Reading a minibinder's interface with a cupin domain, substitution by substitution

The surface that the binder covered was made mostly of loops, with prolines and a methionine offering nonpolar contact and acidic side chains nearby. It belonged to a cupin type-2 domain-containing protein from unclassified Betaproteobacteria, and the sequence used may be one domain of that protein.

Target sequence: MSSRVRRIVTALGDSGKSVVGSDAALEFSPGRIDPNIRAADLWWTPSVPEDVAGHDAQREASPGMPTPGGTLLKVLEIAPGTKPLMHRTETLDYVFVVEGEIVMILDDGAEVRMRAGDIMIQRATLHGWTNRSEAPCRIAFVLVDARRS

Starting binder, a 94-residue minibinder: SWLRAFLDRLGPSLDLDRLLRFRSAEELERYLKRRYGDRFYDELSEEERDMYKVYKFFKYAMLYGQYQGGSAEDLFREYRAELRRRLAARRAAR

Predicted structure:
């Protein structure tokens, strides 16, 4: 498994035609809460609908989570043997297992095994991650700000 | 910047003077959590909804944010500077 994640960003060139704006390999950083969970924040938007010509996430540090009204694309790399740290966030998350396998821990010890190709919708419920395999797991998250009604 | 874009989405009724009274991100987050953290969104006034957005912003930025220079103190300083600019602009607009 590569130590990086490739991010490709499209743009309009000077002639108004579509081009590759950037094609970069991003480093994972250790998590502030759990260093066994590394993260790469790939893109974020301050709003929906986003003005895609007005904001360039590459020019600033990531907020780490969506700002209110915004979105954030994140990839986590979760090391083998990682123990679950139960948490929840006020976001709607579209979650894609990109490589490897993972176990999601819910309330009362309920477990869901997931592997590459599986898609999960996280509706701001309590959860944790544990990797019982022998290889790192990569999971992509599209985090959308949400609210508690 | 994402900070500026976030602040642009807040309404004109937001009390910038009150927000500027807090001296640290922790003090601000604690105050907002006490007042808004358990409130239902649909029960909040327009200004209270903006305050709840500020609460959520700092709650998660302190836990997960990546900052140039690397601290919640740096984020909080930038936030306060931006609020001062906006307060000055409001006063100049009469």
């Amino acid at each position: 498994m590569s130590s990086r994640v490739r991010r490709i960003v499209t743009a309009l060139g000077d002639s108004g035609k579509s081009v590759v704006g950037s094609d970069a390999a991003l480093e994972f950083s250790p998590g502030r809460i759990d260093p066994n969970i590394r993260a790469a924040d790939l893109w974020w938007t301050p709003s929906v609908p986003e003005d895609v010509a007005g904001h360039d996430a590459q020019r600033e540090a990531s907020p780490g989570m969506p700002t209110p009204g915004g979105t954030l694309l994140k990839v986590l790399e979760i090391a083998p043997g990682t123990k679950p740290l139960m948490h929840r966030t006020e976001t709607l998350d579209y979650v894609f297992v990109v490589e490897g396998e993972i176990v999601m821990i819910l309330d009362d010890g309920a477990e869901v095994r997931m592997r590459a190709g599986d898609i999960m919708i996280q509706r701001a419920t309590l959860h944790g991650w544990t990797n019982r395999s022998e290889a790192p797991c990569r999971i992509a998250f599209v985090l959308v700000d949400a609210r508690r009604s | 910047s994402w900070l500026r874009a976030f602040l642009d989405r807040l309404g004109p009724s937001l009390d910038l003077d009150r927000l500027l009274r807090f001296r640290s991100a922790e003090e601000l987050e604690r105050y907002l959590k006490r007042r808004y953290g358990d409130r239902f969104y649909d029960e909040l006034s327009e200004e209270e909804r903006d305050m709840y957005k500020v609460y959520k912003f700092f709650k998660y930025a302190m836990l997960y944010g990546q900052y140039q220079g690397g601290s919640a103190e740096d984020l909080f300083r930038e936030y306060r500077a931006e609020l001062r600019r906006r307060l000055a602009a409001r006063r100049a607009a009469r």

All structures and binding effects described here came from computation, with nothing measured.

At the start, W2, A5 and F6 in the binder's first helix lay against target residues including P46, P63 and P68. Its fourth helix supplied most of the remaining contacts, from Y52 to Q66. Each round altered the best design so far, called the parent, and was compared with it.

Round 1 introduced F40P+G65D, which came out far ahead in the prediction. Binder G65, in the fourth helix, had only grazed the target. As aspartate it formed a salt bridge with target R32 and hydrogen-bonded to it through the backbone. Loop residue F40 had brushed target S149, and the proline made no lasting contact. The pose shifted: binder L63 met target M65, Q66 met I33, and Y64 exchanged I33 and M65 for P63. Pairing a carboxylate with an arginine was a plausible source of the gain, but neither substitution was tested alone. Both were carried forward in the new parent.

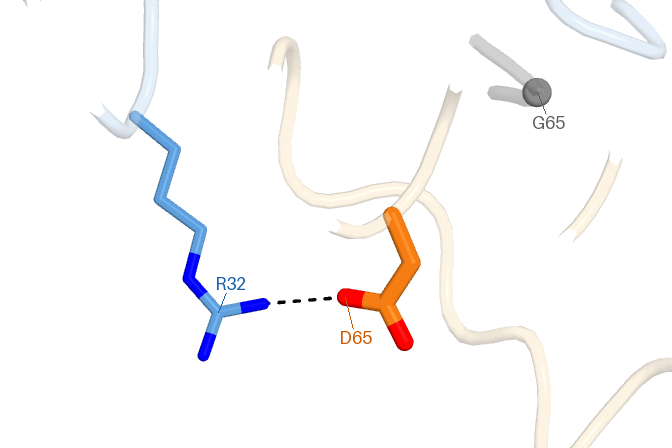
G65D beside target R32, with the old binder laid onto the new pose, the old side chain in gray, the new one in orange and target residues in blue. These views use one predicted model apiece and draw its polar contacts as dashes; the text follows the consensus of the predictions, so the two can differ.

In round 2, F6A+Q68H fell far behind the parent in the prediction. Binder F6 had rested on target P68, and binder Q68, in the fourth helix, had hydrogen-bonded to target K74. The variant could not be placed reliably, so its contacts were unknown. Losing an aromatic ring against a proline could have been costly, although the histidine may also have contributed.

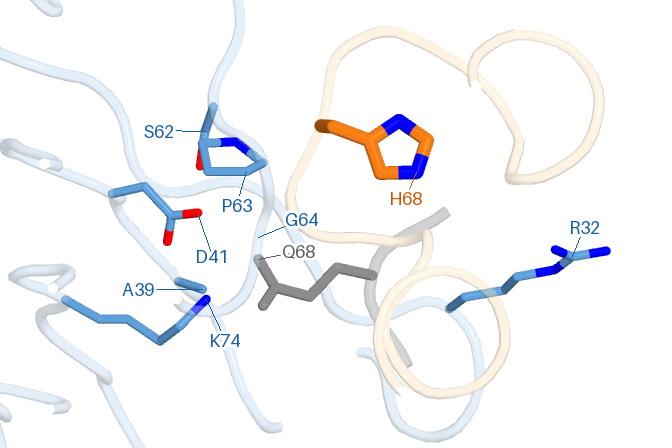
Q68H near target R32, D41 and K74, with the variant laid onto the parent's pose.

Round 3 tried G70D alone, and the prediction put it far behind. Neither residue at this binder loop position held a steady contact with the target. Nearby, however, binder Y67 lost its packing on target I33, and Q68 lost its hydrogen bond to K74. Glycine can adopt backbone angles that other residues resist, so the aspartate may have disturbed the end of the fourth helix.

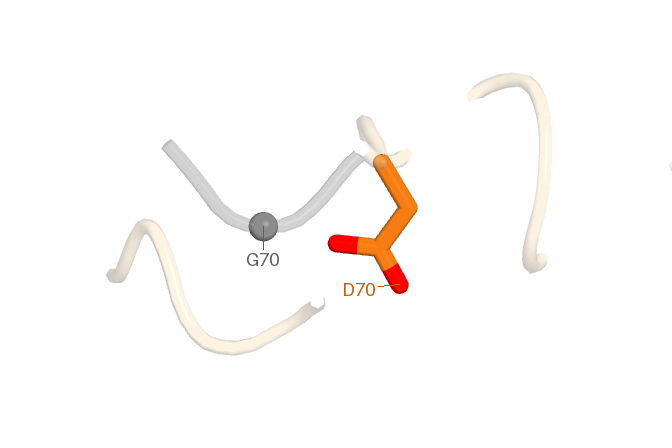
G70D, with the old binder laid onto the new pose and no target residue near enough to draw.

K53E, in round 4, also trailed by a wide margin in the prediction. The lysine, in the binder's fourth helix, had lain against target P68, whereas the glutamate put a negative charge near target D145. Binder D42 picked up a contact with target S149, but L63, Y64 and D65 each lost one of theirs. Repulsion between the carboxylates probably unsettled the helix. The parent was kept.

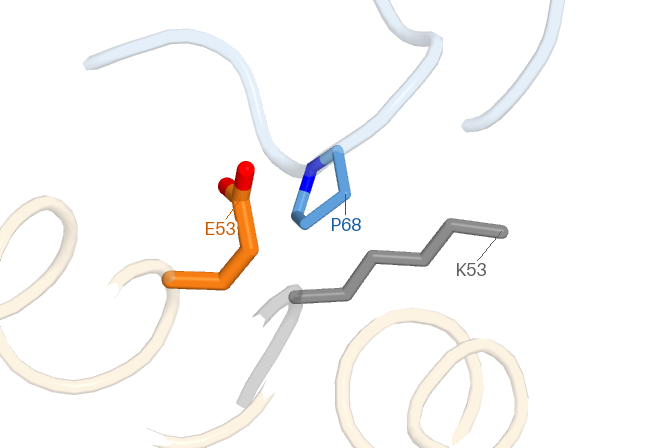
K53E shown with target P68.

Round 5 combined K53R+Y67F and finished about level with the parent in the prediction. Binder R53 lay on target P68 as the lysine had, preserving a long, positively charged side chain. In the same helix, F67 retained the tyrosine's packing on target I33 and its backbone-to-backbone hydrogen bond with R32. The tyrosine hydroxyl therefore seemed dispensable, at least in this combination. Neither substitution was adopted.

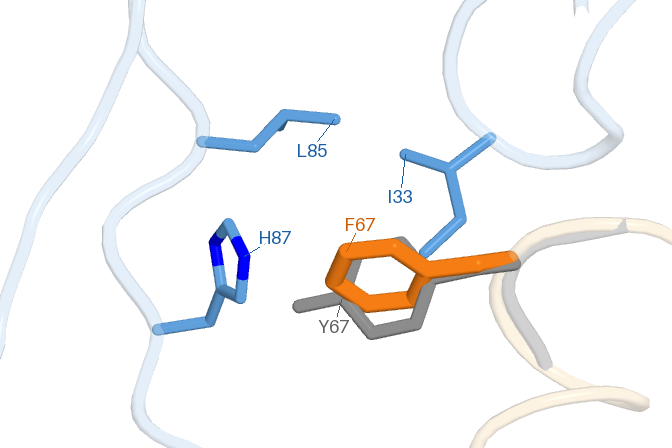
Y67F among target I33, L85 and H87.

With K56R+Y64A in round 6, the design came out far behind in the prediction. Binder K56, midway along the fourth helix, had formed salt bridges with target E90 and D145 and a hydrogen bond to the backbone of A146. Arginine kept the links to D145 and A146 but lost E90, as did binder Y52, while Y60 gained a hydrogen bond to D145. Binder A64 touched target G64 and M65, giving up the tyrosine's contact with P63. This round could not separate the disturbed charge network from the missing ring.

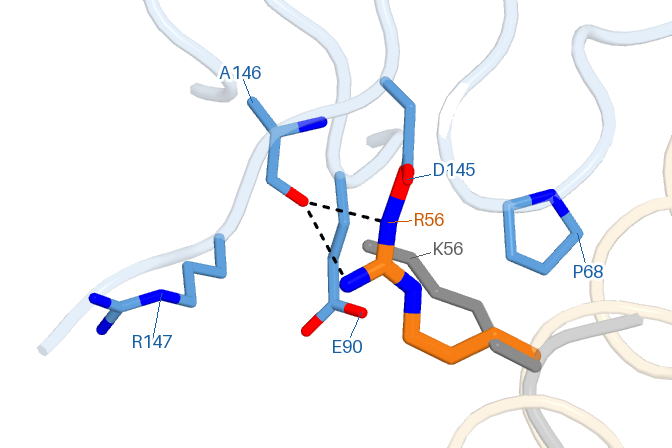
K56R among target E90, D145 and A146.

Round 7 tested Q68F, and the prediction was essentially a tie. The binder traded its hydrogen bond to target K74 for packing of the new ring against P30, G31 and A39, while binder L63 slipped off target M65. The nonpolar contact may have roughly compensated for what was lost, suggesting that this site could accept quite different chemistries. The parent kept its glutamine.

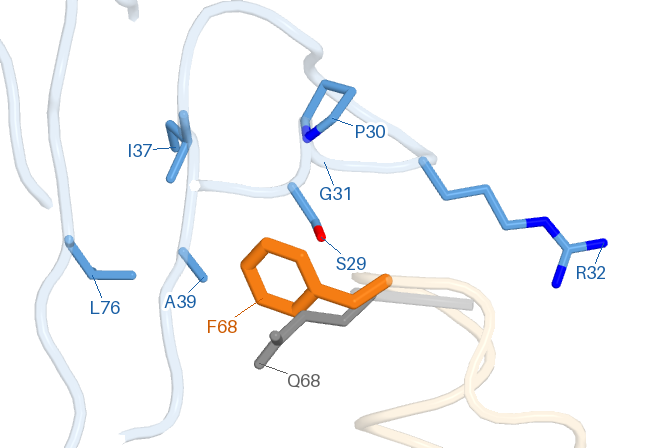
Q68F near target P30, G31 and A39.

R9H+K56A, the pair in round 8, landed far behind in the prediction. Binder R9, in the first helix, had hydrogen-bonded to the backbone of target P46 and P68, and K56 had bridged E90 and D145. No trustworthy pose emerged for the variant. Histidine has less reach than arginine and alanine cannot form a salt bridge, so either substitution could have removed an anchor.

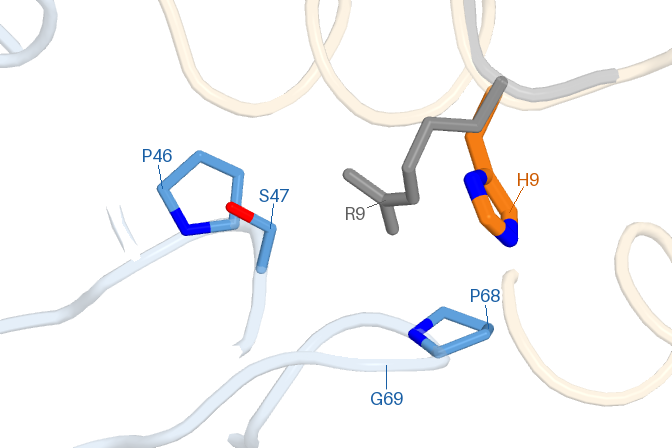
R9H near target P46, S47 and P68, with the variant laid onto the parent's pose.

Round 9 made the single substitution G69S, which came out ahead in the prediction. In the binder loop following the fourth helix, the serine only grazed target R32, just as the glycine had. The differences appeared on either side: binder Q68 gained a hydrogen bond to target D41, and the backbone of G70 gained one to R32. Serine is less flexible than glycine and may have steadied the loop in a shape suited to those bonds. This design became the parent.

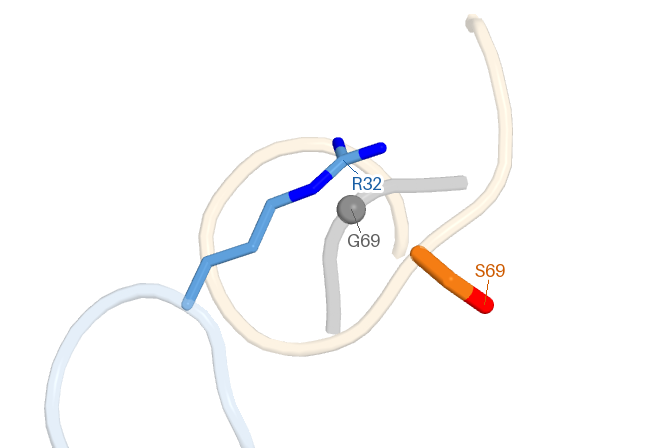
G69S beside target R32.

In round 10, the prediction placed W2Y+K56L far behind the new parent. Binder W2 had spread over target E60, S62, P63 and T67, with hydrogen bonds to E60 and the backbone of A61. The variant docked differently, with Y2 against target G31 and R32, and L56 against P63 and M65, away from the acidic pair. With both a broad ring and a charge replaced, the original arrangement apparently lost its support, though the share of each was unclear.

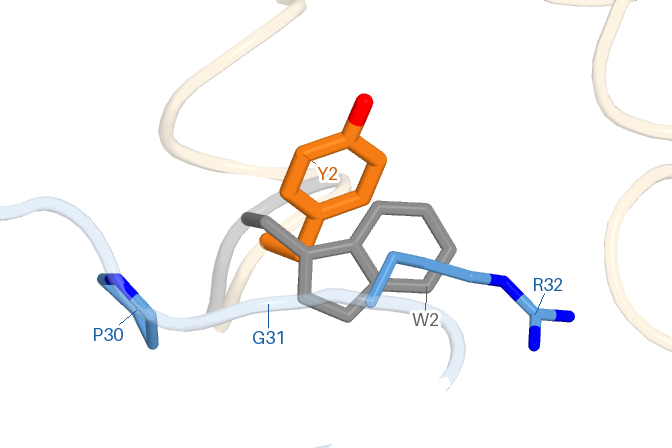
W2Y near target P30, G31 and R32, with the old binder laid onto the new pose.

Round 11 took K56R by itself, and it came out far behind in the prediction. The binder's arginine preserved the hydrogen bonds to the backbone of target E90 and A146 and the salt bridge with D145, but the salt bridge with E90 disappeared. Positive charge alone was thus insufficient. Lysine's compact amino group probably fitted between the carboxylates in a way that the wide, flat guanidinium could not.

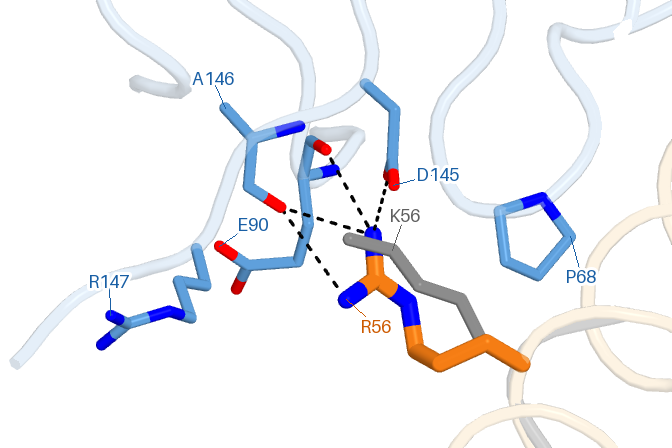
K56R with target E90, D145 and A146 around it.

Y67D followed in round 12 and lagged far behind in the prediction. Binder D67 kept the backbone pairing with target R32 and added hydrogen bonds to the backbone of R32 and I33, but the ring's packing on I33 was gone. Binder L63 and Q66 also lost their packing, and D65 lost its salt bridge with R32. Together with the tolerated phenylalanine, this suggested that nonpolar bulk here mattered more than extra hydrogen bonds.

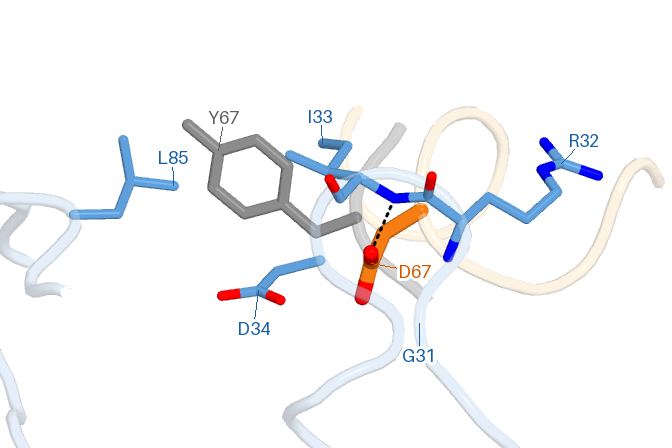
Y67D near target R32, I33 and D34.

For K56V+Q66H in round 13, the predicted result was far behind the parent. Binder K56 had engaged the target's acidic pair, and Q66, further along the helix, had leaned on target I33. The variant's pose was too uncertain to interpret. A short, uncharged valine could not have reproduced the lysine's salt bridges, which offered a likely explanation, while the histidine's effect remained unknown.

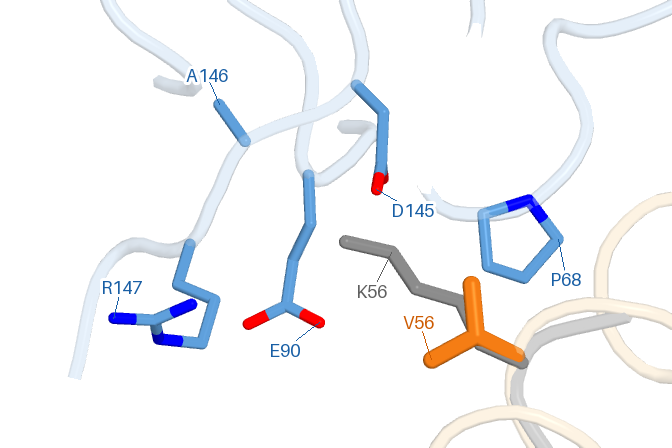
K56V near target E90, D145 and A146, with the variant laid onto the parent's pose.

Round 14 brought Y41H+K53Y, and the variant ended far behind in the prediction. Binder H41, in a loop, still lay against target R147, and Y53 still lay against target P68. The contacts did not explain the drop. Removing a positive charge near the acidic patch was one possibility, and a smaller ring against R147 was another.

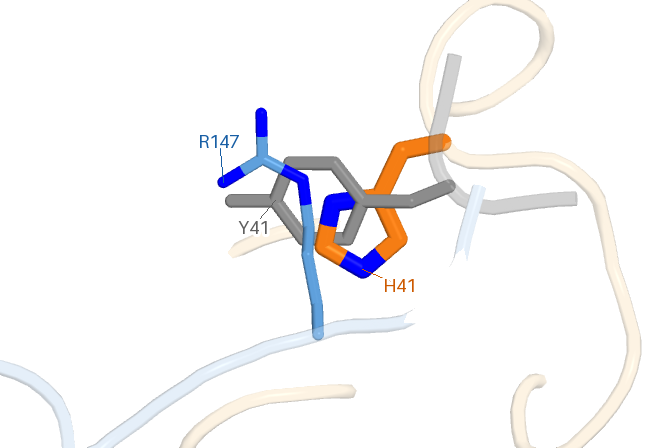
Y41H beside target R147.

In round 15, Y41G+K53Y likewise came out far behind in the prediction. Binder G41 scarcely reached target R147, while Y53 remained on P68. Binder K56 lost its hydrogen bond to the backbone of target E90, Y60 shifted its packing from T89 to E90, and Q68 left A39. K53Y was a suspect in both this round and the previous one, but each also removed Y41, so neither position could take the blame alone.

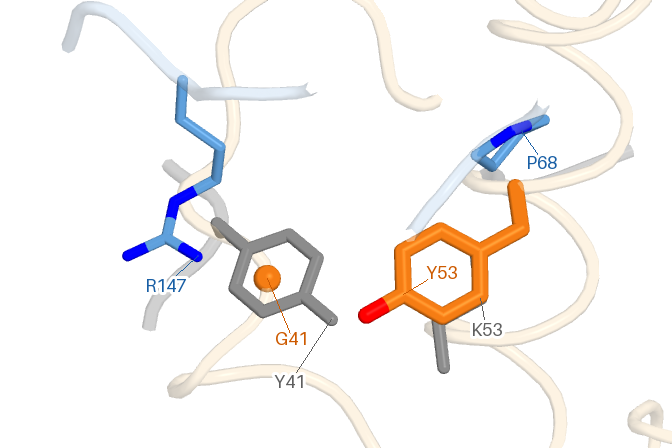
K53Y and Y41G with target P68 and R147.

The best design overall was the parent from round 9, carrying F40P+G65D+G69S. It came out far ahead of the starting binder in the prediction, with a confidently modelled interface.

Final binder: SWLRAFLDRLGPSLDLDRLLRFRSAEELERYLKRRYGDRPYDELSEEERDMYKVYKFFKYAMLYDQYQSGSAEDLFREYRAELRRRLAARRAAR

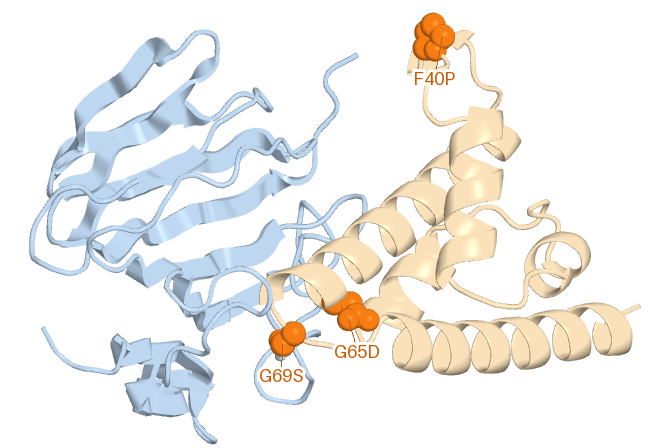
The whole final complex, with the target in pale blue, the binder in pale orange and side chains that differ from the start as orange spheres.

The predictions favored, most clearly, a lysine at binder position 56, bridging target E90 and D145. Every variant that replaced it fell far behind, even with arginine alone. At binder position 53, they favored a long, positive side chain against target P68. Around target R32 and I33, they favored an aromatic ring at binder position 67, serine at 69 and glycine at 70, along with the aspartate at 65 that arrived with P40. Position 68 accepted glutamine or, before G69S, phenylalanine.

Binder W2, F6, F57, Y60 and Y64 covered the target's loop from E60 to P68, R9 bonded to its backbone, and Y41 rested on target R147. These contacts looked worth preserving, although none of these residues was substituted alone. The predictions argued against acidic side chains at binder positions 53, 67 and 70, and against assuming that a substitution is safe because it keeps the charge or lies just outside the interface.